Designing a minibinder against toxin HigB-2

The starting design is a 70-residue minibinder that lays its fourth strand alongside a strand of its target, toxin HigB-2 from Aquisphaera. All structures and binding effects described here are computed predictions, not experimental results.

Target sequence: MSHPPGFRPERLLTFIQVPPFPGQFHRLKLTDEDLRGIEITILDDPRQGVVVAGTHGLRKMRFARRGSNAGKSGAYRIFYLHLEEYGTVFLWAIILKGEAENLSAADREAIGRQVLRARQALERGVE

Starting design: MSKEEEAKKQFEEFLKSEGYPDAKVEVEVEDGNFKLKAIMPDGSVRYLALVNMKTLKVPAVIRGRYFKEE

The two are predicted to dock like this:
């Protein structure tokens, strides 16, 4: 892996959106600026989210929209998987507090199976 | 050349090396950093870089990947 001279980041994370995150994000009418805020929040401390039981490492964190006095501050829950050995974060789900407090049991099981498959695929070098 | 222009030029060179010579670069200043956004011709954001305003060191680059709708 090579970079141009003089442009060498100290930290590089790859963010990948997986369903249902893109549809949820669009439905909540969030913007590219909001996505950037989510990504930077995770980059600052990828381990800040609490691990969700039964998901093989999915994490949950709070997110607040930046730069306004809007009443939506602190209102979002972001579900993500951080695979440190691959420098990769999967953005899996985003919900508004009060719509559903957490992922349903069925969603947790489905995501847990997807997490296991993703880990196995990366271990075998399959994308 | 200003430090902002130099940061953009370095990021543009990085983007060319990554295969994205047509990306548009937008700059925002926040918390002592240039935040550089690489916007693809389709409007998607592929990379976001943080560049220290005083030193031009690059503490972080975020690379996004998106899945097509299934």
């Amino acid at each position: 892996m090579s970079h141009p001279p003089g442009f060498r980041p100290e930290r590089l994370l790859t963010f990948i959106q997986v369903p249902p995150f893109p549809g949820q994000f669009h439905r909540l009418k969030l913007t590219d600026e909001d996505l950037r805020g989510i990504e930077i929040t995770i980059l600052d401390d990828p381990r800040q989210g609490v691990v969700v039981a039964g998901t093989h490492g999915l994490r949950k964190m709070r997110f607040a929209r930046r730069g306004s006095n809007a009443g939506k501050s602190g209102a979002y829950r972001i579900f993500y998987l951080h695979l440190e050995e691959y420098g990769t974060v999967f953005l899996w789900a985003i919900i508004l507090k009060g719509e559903a407090e957490n992922l349903s049991a069925a969603d947790r099981e489905a995501i847990g199976r997807q997490v296991l498959r993703a880990r196995q695929a990366l271990e075998r070098g399959v994308e | 050349m200003s430090k902002e222009e130099e940061a953009k030029k370095q990021f543009e060179e990085f983007l060319k090396s990554e295969g994205y010579p047509d990306a548009k670069v937008e700059v925002e200043v926040e918390d002592g950093n240039f935040k550089l956004k690489a916007i693809m011709p389709d409007g998607s954001v592929r990379y976001l870089a943080l560049v220290n305003m005083k030193t031009l060191k690059v503490p972080a680059v975020i690379r996004g990947r998106y899945f097509k709708e299934e």

Binder residues V61, R63 and R65 form backbone hydrogen bonds along the target strand from R11 to Q17. On one side, F11 and F14 of the binder's first helix rest against F7 in the target's N-terminal loop. On the other, the binder's sheet faces a target helix carrying D32, R36 and E39. Each mutant is compared with the parent sequence, the best design up to that point, and all substitutions are in the binder.

What happens when F11→M, S17→R, L48→F and R63→Y are made together? The predicted effect is negative. In the parent, F11 touches target F7, L48 lies against target R36 and I40, and R63 hydrogen-bonds to target T14, while S17 has no steady partner. The mutant cannot be placed reliably on the target, so no single substitution can be blamed.

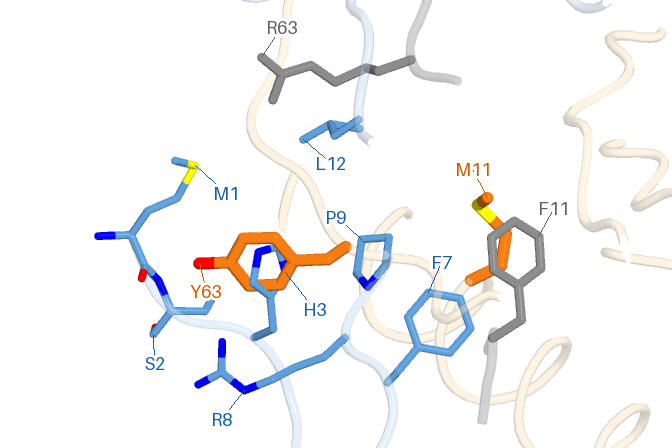
R63→Y and F11→M, overlaid on the parent's pose near target F7, P9 and L12, with old side chains gray, new ones orange and target residues blue. Each close-up shows one of several predicted models, with close polar atoms joined by dashes; some don't hold up in repeat predictions, and the text doesn't count them.

How does D31→L fare with R63→E? The pair is predicted to be deleterious, and the binding mode becomes uncertain. Binder D31 is a loop residue with no stable contact, so the charge reversal at 63, in the paired strand, is the likelier cause.

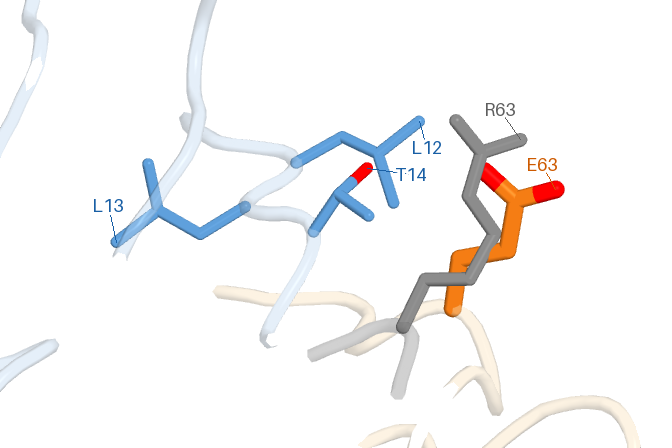
R63→E beside target L12, L13 and T14.

What follows from F14→V, E28→R, K37→E and A60→E? This mutant is predicted to be deleterious, with no dependable placement. Shrinking F14 may cost packing against target F7, and E28→R puts a positive charge where a salt bridge to target R36 stood. K37→E could ease repulsion from that arginine, while A60→E adds charge near target L43, but these effects cannot be separated.

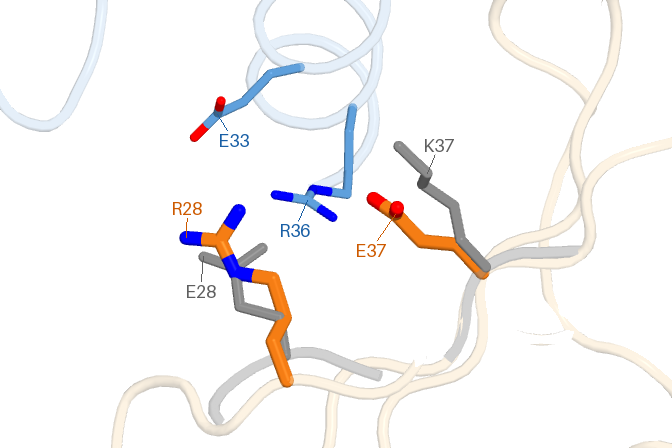
K37→E and E28→R, overlaid on the parent's pose near target E33 and R36.

What do F11→N and A60→Q do? Their predicted effect is negative, and no clear complex emerges. Asparagine lacks the ring that met target F7, and glutamine may be too large where alanine just grazed target R11 and L43.

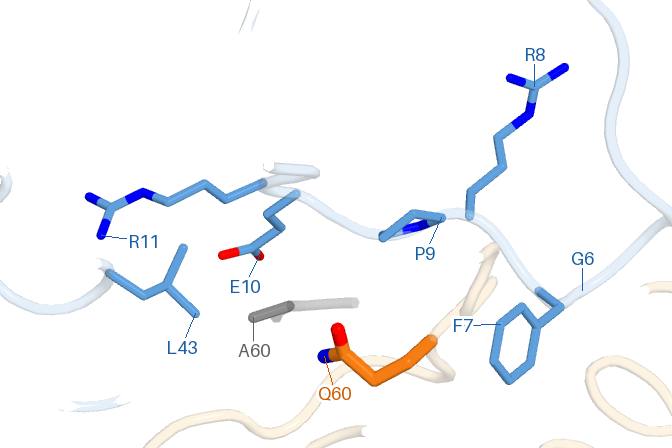
A60→Q, overlaid on the parent's pose near target R11 and L43.

What about G64→R with R65→E, neighbors in the fourth strand? They are predicted to be strongly beneficial, and the mutant becomes the parent sequence. Glycine hardly reached target F15, whereas R64 forms salt bridges with target D32 and E39 and lies against L35. Binder E65 still touches target T14 and I16 but loses a backbone bond to Q17. The gain probably comes from arginine's long, positive side chain reaching the acidic helix face, though the substitutions are not tested separately.

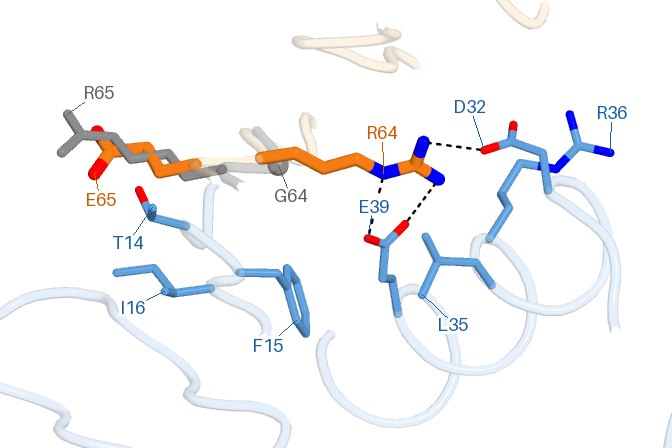
G64→R and R65→E with target T14, I16, D32, L35 and E39.

How does the new parent respond to R63→N and E69→K? The predicted effect is negative. N63 keeps the arginine's bonds to target L13, T14 and F15, and loop position 69 has no steady partner either way, so the contacts do not explain the result.

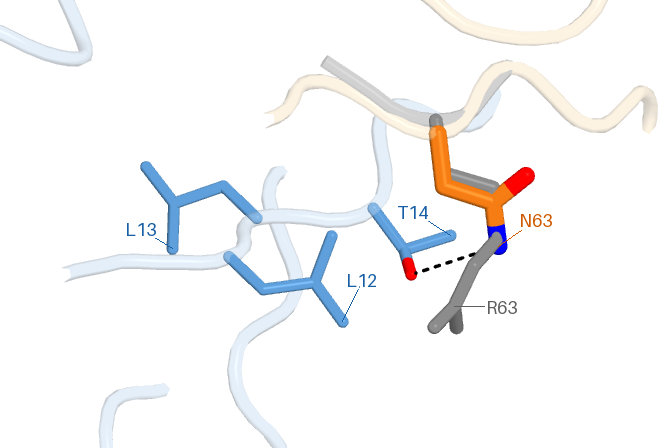
R63→N beside target L12, L13 and T14.

What comes of combining F14→L, K35→Q, V61→I and R63→Y? The set is predicted to be strongly deleterious. It alters the binder's contacts with target F7, R36 and the paired strand all at once, and without a trustworthy model of the complex the cause stays open.

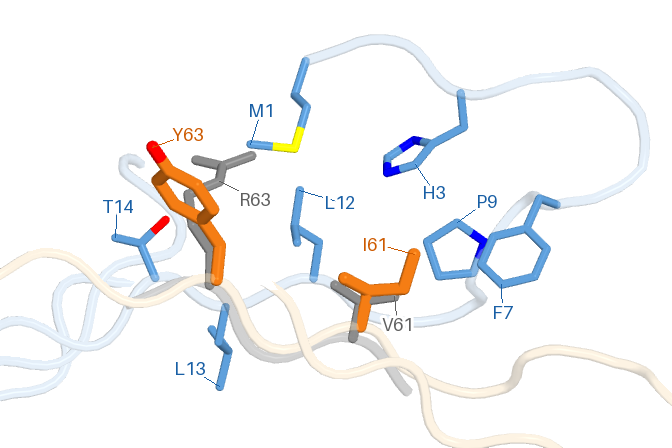
V61→I and R63→Y near target F7, P9, L12 and T14.

What is the effect of Q10→N with F67→I? It is predicted to be beneficial, and both are carried forward. In the first helix, Q10 simply leaned on target F7; the shorter asparagine keeps that contact and hydrogen-bonds to the backbone of target G6. Past the fourth strand, I67 settles against target I16, which phenylalanine only brushed. Either could supply the gain.

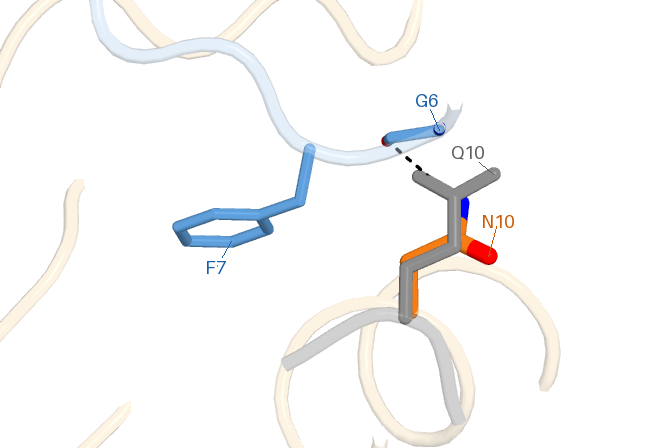
Q10→N beside target G6 and F7.

How do F14→Y, S44→T, L50→I and M53→V compare with the parent? They are predicted to be neutral and are not kept. Tyrosine preserves a ring against target P4 and F7, though contact with H3 goes. Binder position 50 still only skims target I40, and loop positions 44 and 53 remain without steady partners.

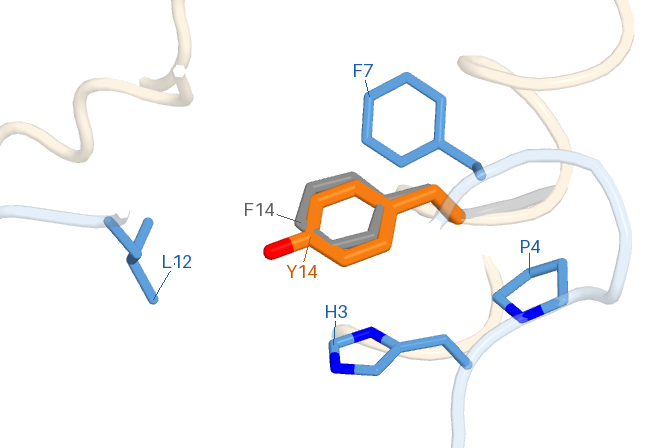
F14→Y among target H3, P4, F7 and L12.

What do Y66→V and K68→P change? The predicted effect is negligible, so the parent stays. Unlike the tyrosine, V66 nestles against target Q17 and P22, while P68 makes no steady contact. Binder E65 and I67 gain backbone bonds to target Q17, but E65 loses its packing against target T14. Added contacts do not always improve a design.

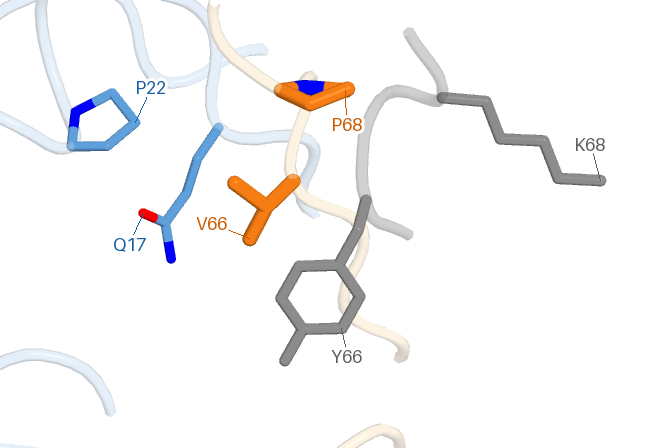
Y66→V and K68→P near target Q17 and P22.

What happens with V61→I and R64→G? The pair is predicted to be strongly deleterious. I61 retains valine's contacts with target F7, P9 and L12, but glycine gives up the salt bridges to target D32 and E39 and the packing against L35. Losing the arginine is the likelier cause, although isoleucine may contribute.

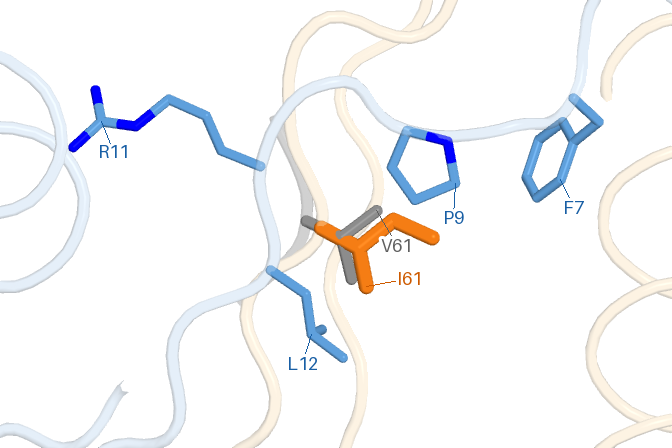
V61→I among target F7, P9, R11 and L12.

What if S17→M and K35→E accompany Y66→V and K68→P? The predicted effect is positive, and all four enter the parent sequence. Serine scarcely reached target P4, whereas the longer methionine lies against both H3 and P4. In the second strand, E35 turns repulsion from target R36 into a salt bridge. Binder V66 again meets target Q17 and P22, and P68 grazes target P19. Since those two were neutral as a pair, the gain probably depends on M17, E35 or both.

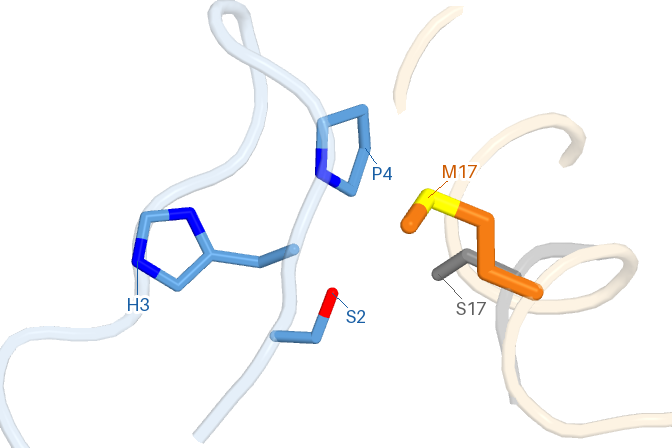
S17→M beside target S2, H3 and P4.

How does F14→Y fare alongside V61→L? This mutant is predicted to be neutral and is set aside. Y14 keeps target P4 and F7 and adds H3, while L61 makes the same contacts as valine. Both sites appear to tolerate these similar side chains.

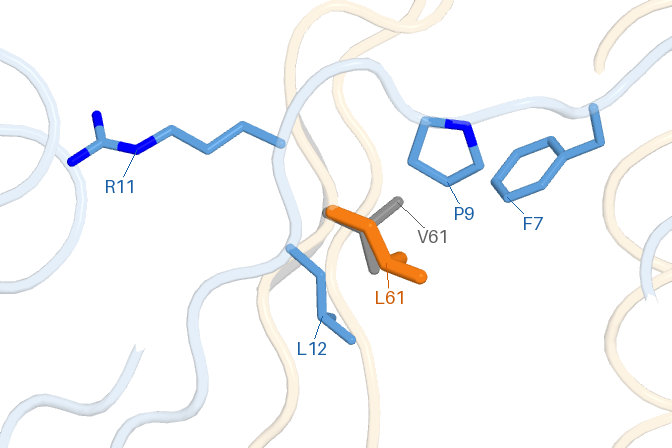
V61→L among target F7, P9, R11 and L12.

What results from E35→K with R64→H? The predicted effect is strongly negative. Lysine again sets a positive charge beside target R36. Histidine, shorter than arginine and mostly uncharged, touches target F15 instead of bridging to D32 and E39. Binder K37 also loses a salt bridge to target D32, so poorer charge matching along the helix is a plausible explanation.

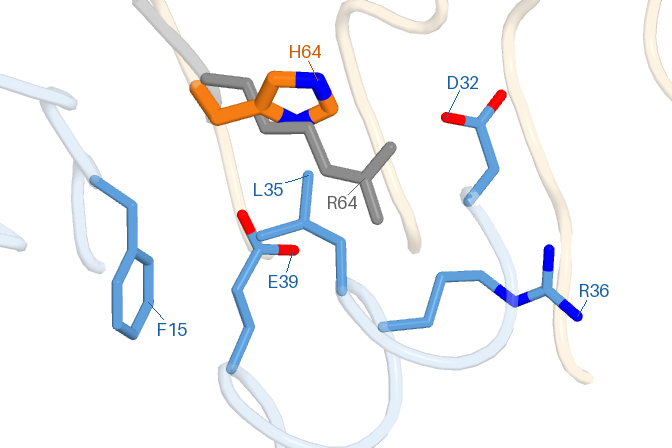
R64→H near target F15, D32, R36 and E39.

What do F11→L and F14→K do in the first helix? They are predicted to be strongly deleterious. Both phenylalanines touched target F7, and neither replacement holds a steady contact. Binder N10 also loses target G6, and binder E13 loses target P4, suggesting that the rings help hold the helix against this loop.

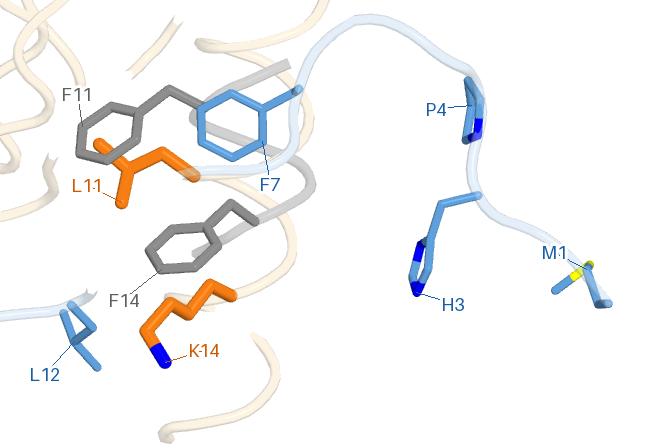
F11→L and F14→K near target H3, P4 and F7.

How does the fourth strand take V61→I, I62→A, R63→V and V66→L? The predicted effect is strongly negative. Backbone pairing at 61 and 63 survives, but alanine offers target F15 and E39 less surface, and L66 loses valine's contacts with target Q17 and P22. Binder N10 also lets go of target G6. Poorer side-chain fit may be responsible, though no substitution is isolated.

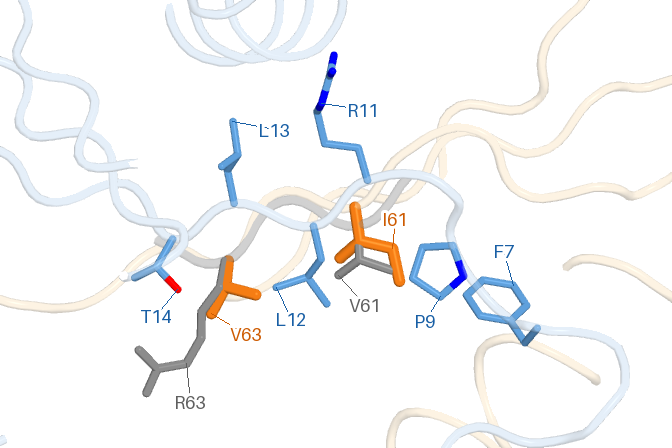
V61→I and R63→V with target F7, P9, L12 and T14.

The best design carries Q10→N, S17→M, K35→E, G64→R, R65→E, Y66→V, F67→I and K68→P. Together they are predicted to be strongly beneficial relative to the start, and the interface is modelled with confidence.

Final design: MSKEEEAKKNFEEFLKMEGYPDAKVEVEVEDGNFELKAIMPDGSVRYLALVNMKTLKVPAVIRREVIPEE

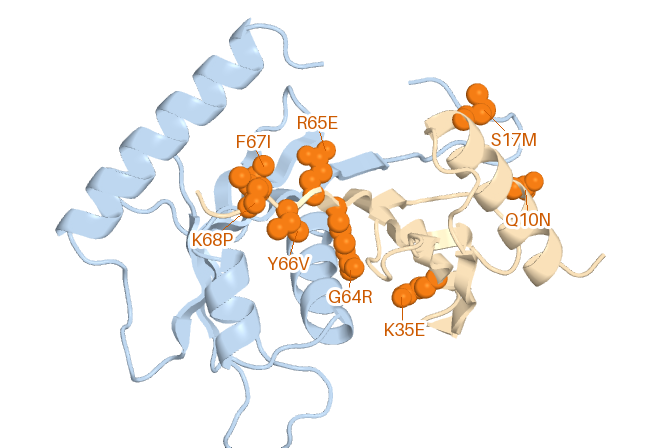
The final complex, with the target pale blue, the binder pale orange and side chains that differ from the start as orange spheres.

Against this target, the predictions favor a binder whose residues 58 to 67 pair their backbone with target E10 to Q17. Along that stretch they favor valine or leucine at 61, a sizeable hydrophobic residue at 62 and arginine at 63, although these positions are only changed alongside others. Facing the target helix, they favor complementary charges: above all arginine at 64 for target D32 and E39, and probably glutamate at 35 for target R36. Against the target's N-terminal loop, they favor aromatic rings at 11 and 14, with likely help from asparagine at 10 and methionine at 17.

The changes to avoid are shortening the side chain at 64, removing both rings from positions 11 and 14, and placing positive charge beside target R36. Every mutant that replaces binder R63 or carries isoleucine at 61 is also predicted to be deleterious, so both deserve caution, even though the contacts do not show why.